# Variants of a nanobody against fungal CipC

The target is CipC, a protein from fungi. The modelled binding site is almost entirely helical and mixes nonpolar patches with charged and polar side chains. The binder is a 118-residue nanobody (VHH).

Target sequence: MDFVNHLFGGSSDQENQYNEFNSTPKHSADMSHELLAGAASFAAAKAYADHCKKNGKPTSHAEAKELLAGFAGAFLTHEAETRGRDAIDAHKQKVAQEKAEKQLEETFVEEKFETYNP

Starting nanobody: QWQLVESGGGLVQAGGSLRLSCTASGFPVSPNPMGWYRQTAGNEREWVAFIRFTGGISYADSVKGRFTISRDNAKNTVYLQMNSLKPEDTAVYYCATIGYDGEGGYSWGQGTPVTVSS

Predicted complex (target, then binder):
């Protein structure tokens, strides 16, 4: 989890949103775009950490940003499939992904990429 | 089970063009994140191009203006149009997708070799 703390710090909004998301009953439609986006951003950071342990760090910040965006999208696709379209419809999924990409882009500046040693 | 199969590689003169194809089975190419990487002998795999879940596209600096990534959802295929090829573009080209599985994994094709002669 060293990348997650490196990116967001401890007790982040994203961590809280991820925990709230995991506590939300399946089939509940009570999830905001912000909740989903924060959960997806946090999940993407976890997946990036696992990716770097397995494969090494990407060679560029641009590549790493694409990986994070991809992991956020994969998370949302998986959760939409698992929980059903009545809980996470296509519009909600798309907006949550856009918000997650914005959060990750704003937080994962080049210095964060360069200073992370997996 | 997910599979990616690359094709379209071959031998081409410098200044020439090739179009690579990557056909997916077991999952739709849209809206899943898709990318192209390349690898030369003795070097690490280099990122080339990526399509995000949201449809955003990015390229490595070394190929901007020469390469174009696209996808055809009806054929479940992602393309890499490579123009103005140079000898330094010689590599095995790999298609990739990013799946959420809690392990931070890529799914890779087997690669298609491209040789650009001077």
């Amino acid at each position: 989890m060293d990348f997650v703390n490196h990116l967001f710090g401890g007790s982040s909004d994203q961590e809280n949103q991820y925990n709230e998301f995991n506590s939300t009953p399946k089939h509940s439609a009570d999830m905001s775009h912000e909740l989903l986006a924060g959960a997806a951003s946090f999940a993407a950071a976890k997946a990036y950490a696992d990716h770097c342990k397995k494969n090494g760090k990407p060679t560029s910040h641009a590549e790493a940003k694409e990986l994070l965006a991809g992991f956020a999208g994969a998370f949302l696709t998986h959760e939409a499939e698992t929980r059903g379209r009545d809980a996470i419809d296509a519009h909600k999924q798309k907006v949550a992904q856009e918000k997650a990409e914005k959060q990750l882009e704003e937080t994962f500046v080049e210095e964060k990429f360069e200073t992370y040693n997996p | 089970q997910w599979q990616l199969v690359e094709s379209g590689g071959g031998l081409v003169q410098a200044g020439g063009s090739l179009r690579l194809s990557c056909t997916a089975s077991g999952f739709p190419v849209s809206p899943n994140p898709m990318g192209w990487y390349r690898q030369t002998a003795g070097n690490e795999r280099e990122w080339v191009a990526f399509i995000r879940f949201t449809g955003g596209i990015s390229y490595a600096d070394s190929v901007k203006g020469r390469f174009t990534i696209s996808r055809d959802n009806a054929k479940n295929t992602v393309y890499l149009q490579m123009n103005s090829l140079k000898p330094e573009d010689t590599a095995v080209y790999y298609c990739a997708t990013i799946g959420y599985d809690g392990e931070g994994g890529y799914s890779w094709g087997q690669g298609t070799p491209v040789t650009v002669s001077s």

All structures and outcomes here come from computation, and none is measured in an experiment. Residues are numbered sequentially along each chain, not by an antibody scheme. Each variant is built on the best design so far, called the reference, and is compared with it. The starting nanobody is the first reference.

## Y106L

Binder Y106, in CDR3, rests against target H51 and L67. Y106L is predicted to strongly favor binding to CipC, and this variant becomes the reference.

Leucine touches the same target residues, while binder F53 loses contact with target G73. The contacts alone do not explain so large a gain, but a smaller aliphatic side chain may fit beside target L67 better than a bulky ring with a hydroxyl.

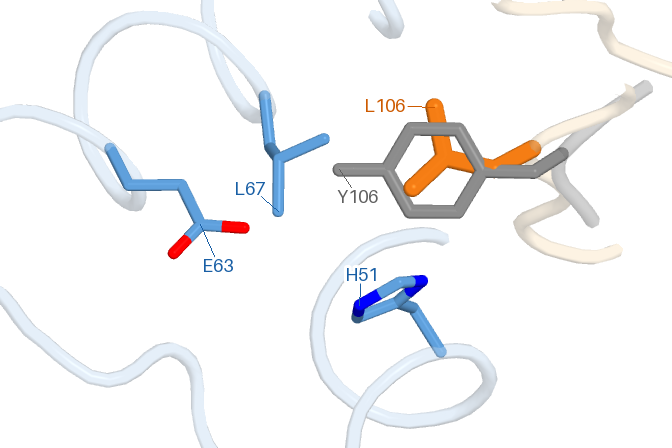
Y106L beside target H51, E63 and L67, with the old side chain in gray, the new one in orange and target residues in blue. Dashes in these pictures mark polar contacts in a single prediction; the description keeps to bonds found in a majority of the models.

## Y100S

In the reference, Y100 of CDR3 lies against target A47, A74 and F75. When introduced into this binder, Y100S has essentially no effect on predicted binding, so tyrosine stays.

Serine only grazes target H78. Elsewhere, binder R52 gains a salt bridge to target E105, and binder T54 meets target E98. These gains may offset the lost packing, or the ring may contribute little to begin with.

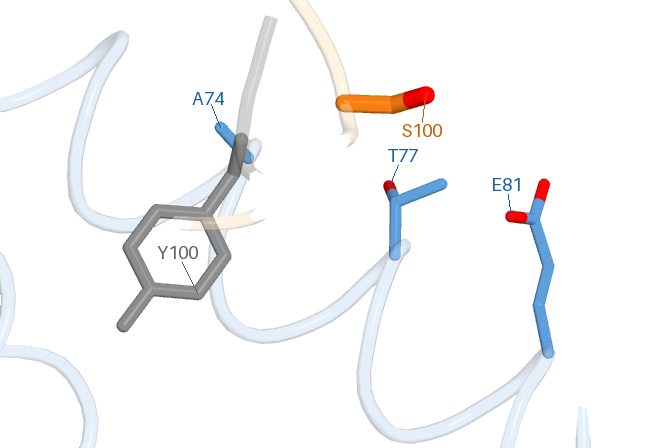
Y100S near target A74, T77 and E81, with the old binder laid onto the new pose.

## P31N+G99R

Binder P31, in CDR1, has no consistent contact with CipC, and G99, in CDR3, only brushes target F71 and A74. Against the reference, P31N+G99R wins on predicted affinity, and both edits are carried forward.

N31 makes a backbone hydrogen bond to target T77, and binder Y100 gains one to target H78. R99 hardly reaches target A74. Replacing proline frees a backbone NH and relaxes the loop's geometry, which could help, but neither edit is tested alone, so the credit cannot be divided.

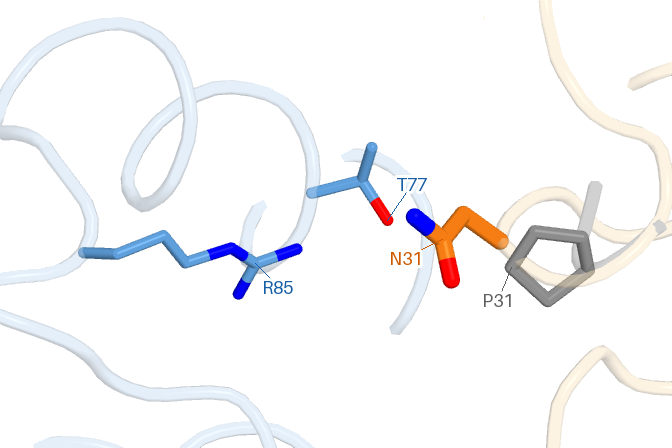
P31N with target T77 and R85.

## R52F

Binder R52, in CDR2, forms salt bridges with target E66 and E101 and lies against A69 and E101. In the model, R52F disfavors binding, and the reference keeps arginine.

Phenylalanine sits against target E66 and G70 but cannot pair with a charge. Binder T54 also loses a hydrogen bond to target E101. New packing of binder Y37 on target E63 and binder Y100 on target A43 apparently does not make up for removing a positive charge from this acidic patch.

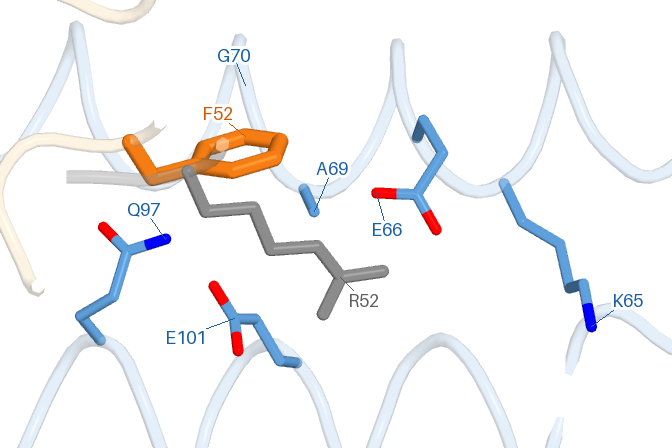
R52F among target K65, E66, A69, G70, Q97 and E101.

## N31T

Binder N31 holds target T77 through a backbone hydrogen bond. Introducing N31T leaves computed binding about the same, and asparagine is retained.

Threonine makes the same bond. Because the contact uses the backbone, the choice between these small polar side chains probably matters little.

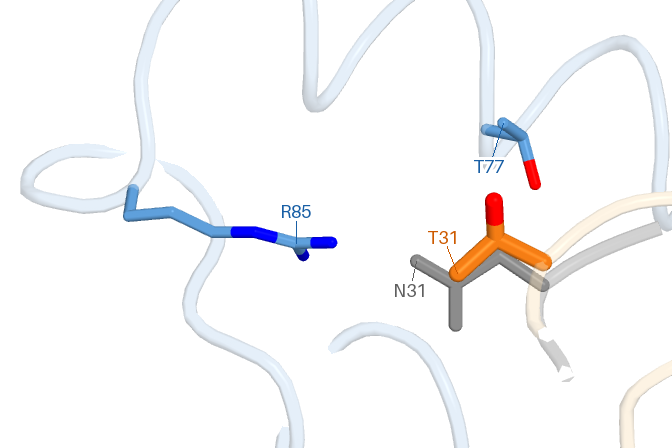
N31T with target T77 and R85.

## G105T

Binder G105, in CDR3, has only marginal contact with target F71. The G105T variant beats the reference on predicted affinity and takes its place.

Threonine is still only at the edge of target F71. The new contacts lie elsewhere: binder N31 hydrogen-bonds to target Q93, and binder I98 reaches target A74. A β-branched residue restricts the backbone far more than glycine does, so the benefit may come indirectly from a steadier CDR3.

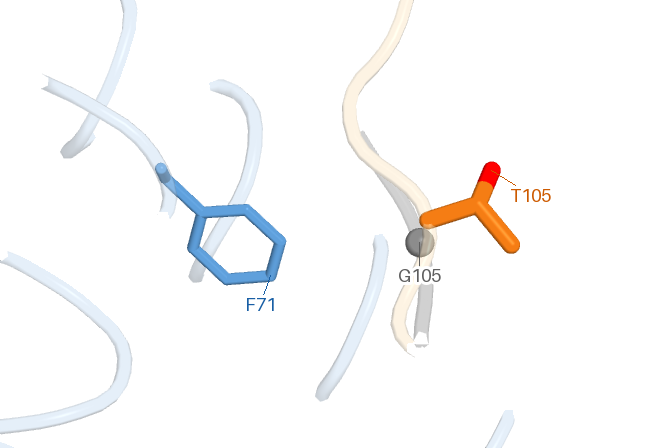
G105T next to target F71.

## G104I

Binder G104, also in CDR3, skims target A47 and F71. G104I has a neutral influence on modelled binding and is not kept.

Isoleucine settles against target A47, F71 and F75, a chemically suitable nonpolar patch. However, binder I98 loses target A74, and binder Y100 loses target A74 and F75. The loop seems to trade one set of hydrophobic contacts for another.

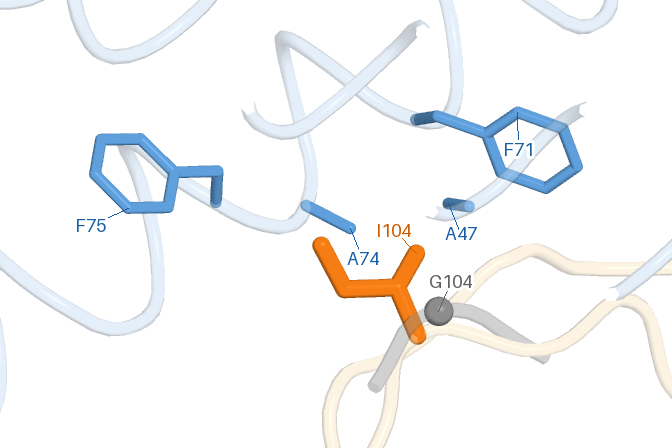
G104I with target A47, F71, A74 and F75.

## F53Q

Binder F53, in CDR2, lies across target G73, Q93 and Q97. When placed in this binder, F53Q makes no appreciable difference to predicted binding, so phenylalanine remains.

Glutamine stays against target G73 and hydrogen-bonds to its backbone, as well as to target T77 and Q97. Binder Y37 gains packing on target E63, but binder N31, R52 and I98 lose their contacts with target Q93, A69 and A74, respectively. These losses, along with the cost of taking a polar group out of water, may cancel the value of the new bonds.

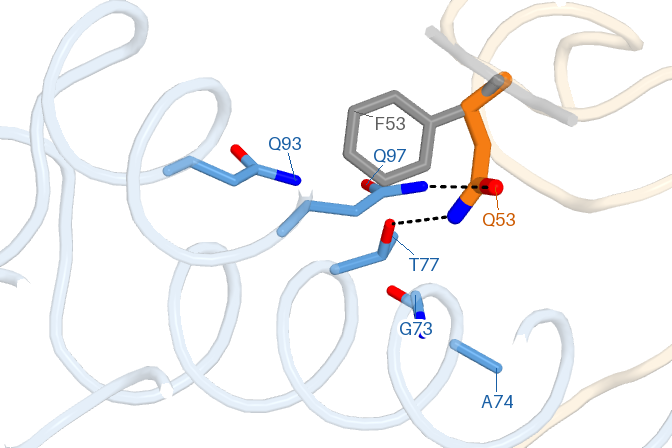
F53Q among target G73, A74, T77, Q93 and Q97.

## P33A

Binder P33, in CDR1, sits against target G70. Compared with the reference, P33A comes out ahead on computed affinity, and it is carried forward.

Alanine makes only faint contact with target G70. Binder Y37 gains packing on target E63, while binder N31 loses its bond to target Q93 and binder I98 leaves target A74. The contacts do not clearly explain the gain. A smaller residue without proline's ring may let the nanobody seat more comfortably on the helix.

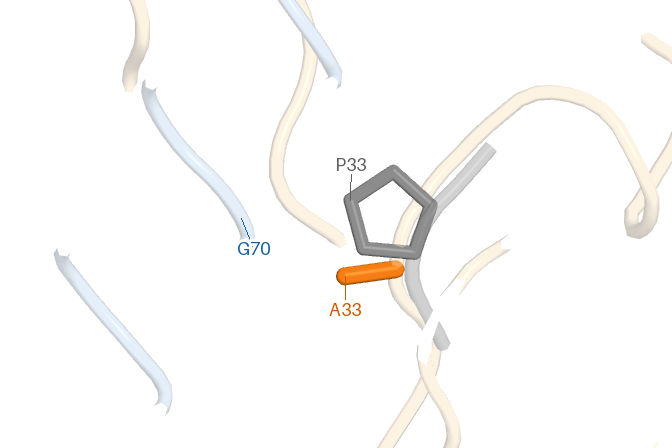
P33A opposite target G70.

## L106P

Binder L106 contacts target H51 and L67. L106P is expected to disfavor binding, and leucine stays in the reference.

Proline keeps target H51 but loses L67, and binder F50 loses that target leucine too. New hydrogen bonds, from binder T54 to target E101 and from the backbone of binder G104 to target H51, do not compensate. Poorer coverage of target L67 is the likely cause, though proline may also strain the loop.

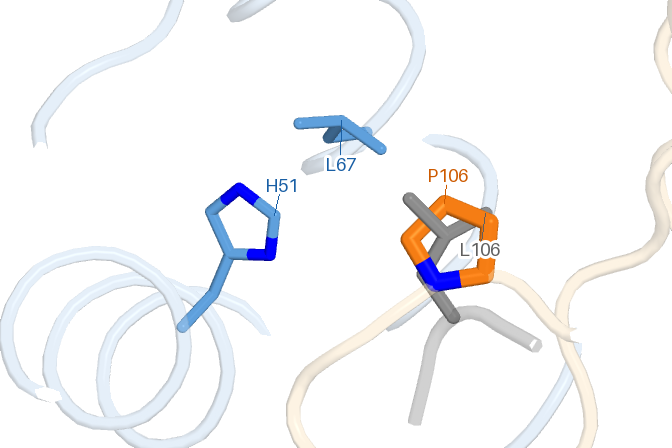
L106P beside target H51 and L67.

## R52K

Binder R52 still pairs with target E66 and E101 and touches A69. Introducing R52K impairs predicted binding, so the edit is dropped.

Lysine keeps the salt bridge to target E66, but it merely rests against E101 and loses A69. Taken with R52F, this suggests that positive charge alone is not enough. Arginine's broad guanidinium group appears able to span both glutamates, whereas lysine's single amine serves one.

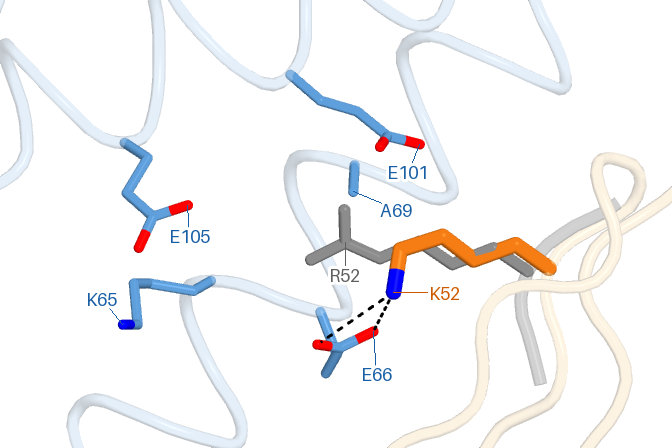
R52K among target K65, E66, A69, E101 and E105.

## G104I with A33 in place

The reference now includes P33A, and its G104 lightly touches target A47, F71 and A74. On this background, G104I ties on predicted affinity, and glycine stays.

Isoleucine covers target A47, F71, A74 and F75, and binder E103 gains a salt bridge to target K54. No contacts are lost this time, so a trade cannot account for both results with this edit. Extra packing on this patch may simply be worth little.

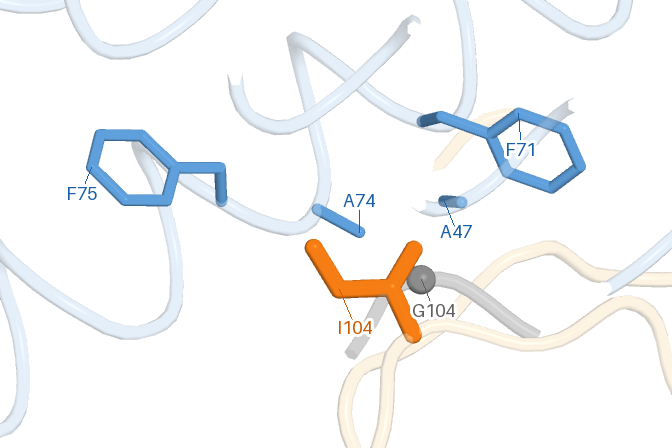
G104I in the A33 binder, with target A47, F71, A74 and F75.

## E103R

Binder E103, in CDR3, lies against target A47 and D50, which puts its negative charge near that of D50. E103R is computed to have a neutral influence on binding and is not adopted.

Arginine preserves the packing and replaces the like-charge pairing with a salt bridge to target D50. The contacts suggest a gain that the outcome does not show. Water may screen these charges, or nearby target K46 and K54 may make a positive residue less welcome.

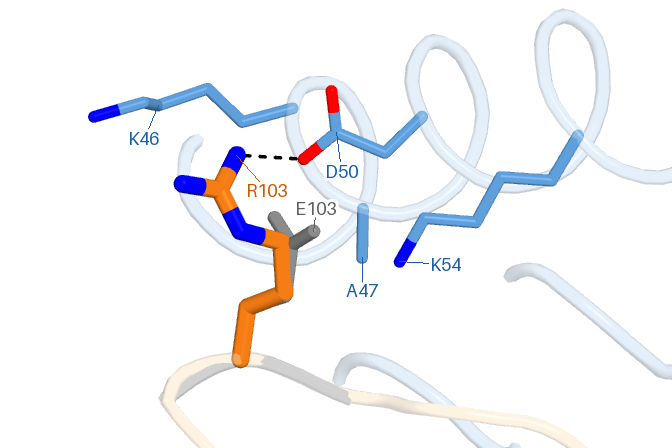
E103R near target K46, A47, D50 and K54.

## F53Y

The ring of binder F53 meets target G73, Q93 and Q97. Introduced here, F53Y has no clear effect on modelled binding, and the reference is unchanged.

Tyrosine keeps target G73 and Q97 but lets go of Q93. Since phenylalanine, glutamine and tyrosine fare alike, the position seems to accept aromatic or polar side chains that reach this stretch of helix.

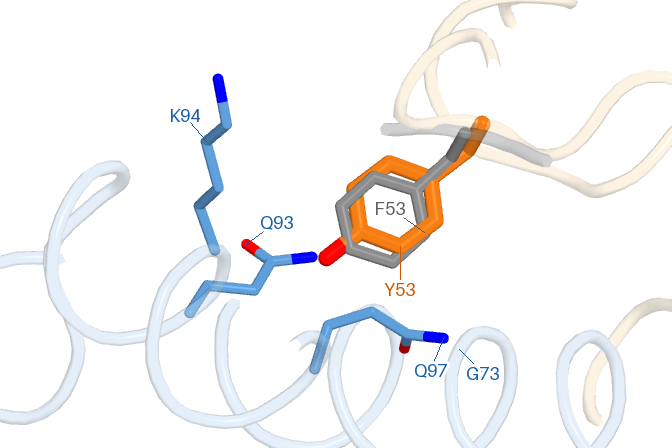
F53Y with target G73, Q93, K94 and Q97.

## L106H

Binder L106 is seated against target H51 and L67. Against the reference, the L106H variant loses on predicted affinity and is set aside.

Histidine scarcely touches either residue. Binder F50 again loses target L67, and binder Y37 loses both its hydrogen bond and its packing with target E63. Binder T54 and E103 gain polar contacts with target E101 and K54, respectively, but these appear insufficient. Leucine outranks tyrosine, proline and histidine here, which points to a need for both its shape and its nonpolar character.

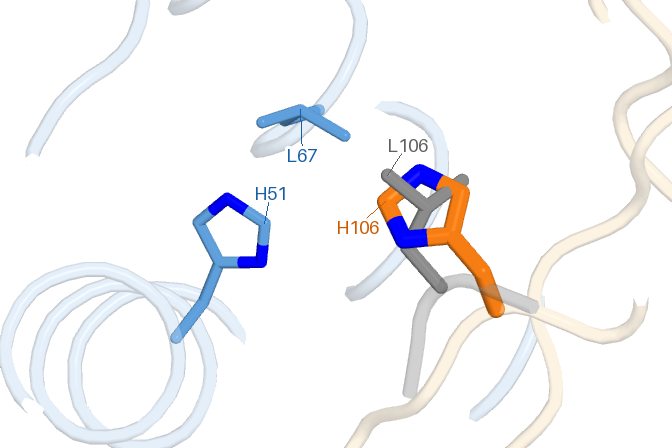
L106H beside target H51 and L67.

## Y100N+G104I

Binder Y100 now leans on target H78, while binder G104 is just within reach of target A47, F71 and A74. Together, Y100N+G104I is predicted to be neutral for binding, and neither edit is kept.

Asparagine contacts target A74 and H78, and isoleucine contacts target A47, F71 and F75. The edits could offset each other, but the neutral results for Y100S and for G104I alone suggest that both positions are tolerant.

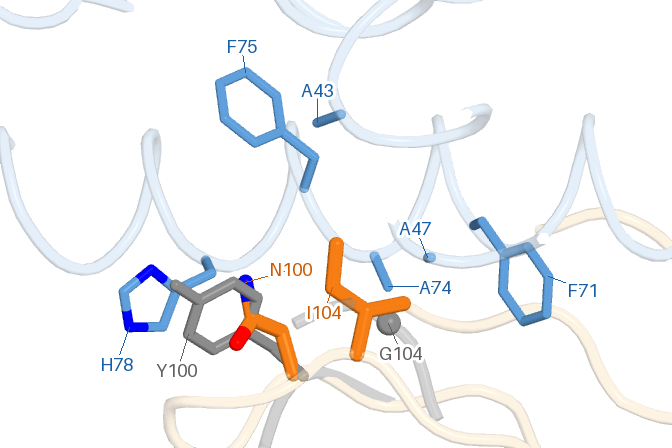
Y100N+G104I among target A43, A47, F71, A74, F75 and H78.

## The resulting design

The best design overall carries P31N+P33A+G99R+G105T+Y106L. It ranks far above the starting nanobody in predicted binding, and its interface is modelled with confidence.

Final nanobody: QWQLVESGGGLVQAGGSLRLSCTASGFPVSNNAMGWYRQTAGNEREWVAFIRFTGGISYADSVKGRFTISRDNAKNTVYLQMNSLKPEDTAVYYCATIRYDGEGTLSWGQGTPVTVSS

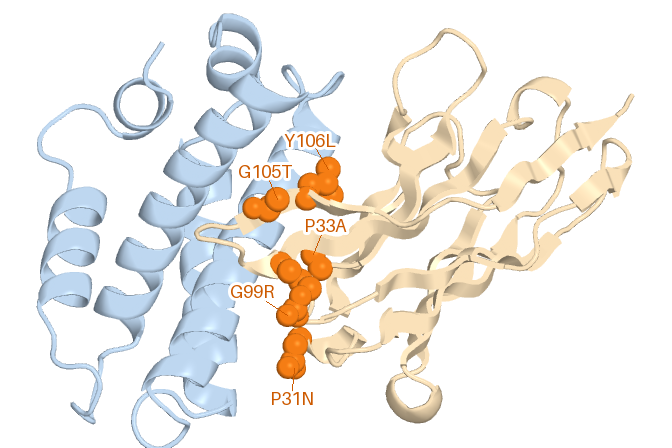
The whole final complex, with CipC in pale blue, the nanobody in pale orange and the side chains that differ from the start as orange spheres.

## What CipC wants from a binder

The predictions favor a binder that covers target L67 with nonpolar side chains and meets the neighboring glutamates with arginine. Leucine at binder position 106 gives the largest gain and joins binder F50 and I98 around target L67. Arginine at binder position 52 bridges target E66 and E101. Binder Y37, W47 and S58 add packing or hydrogen bonds around target E63 and E66, although no variant tests them directly.

In the binder's loops, the models prefer alanine to proline at 33 and threonine to glycine at 105, possibly for their effect on backbone shape. N31 and R99 are favored as a pair, and threonine serves about as well at 31, keeping the backbone bond to target T77. Binder positions 53, 100, 103 and 104 tolerate the replacements tried, and added contacts there bring no clear predicted gain.

The choices that the predictions advise against are tyrosine, histidine or proline at binder position 106, and phenylalanine or even the similarly charged lysine at 52.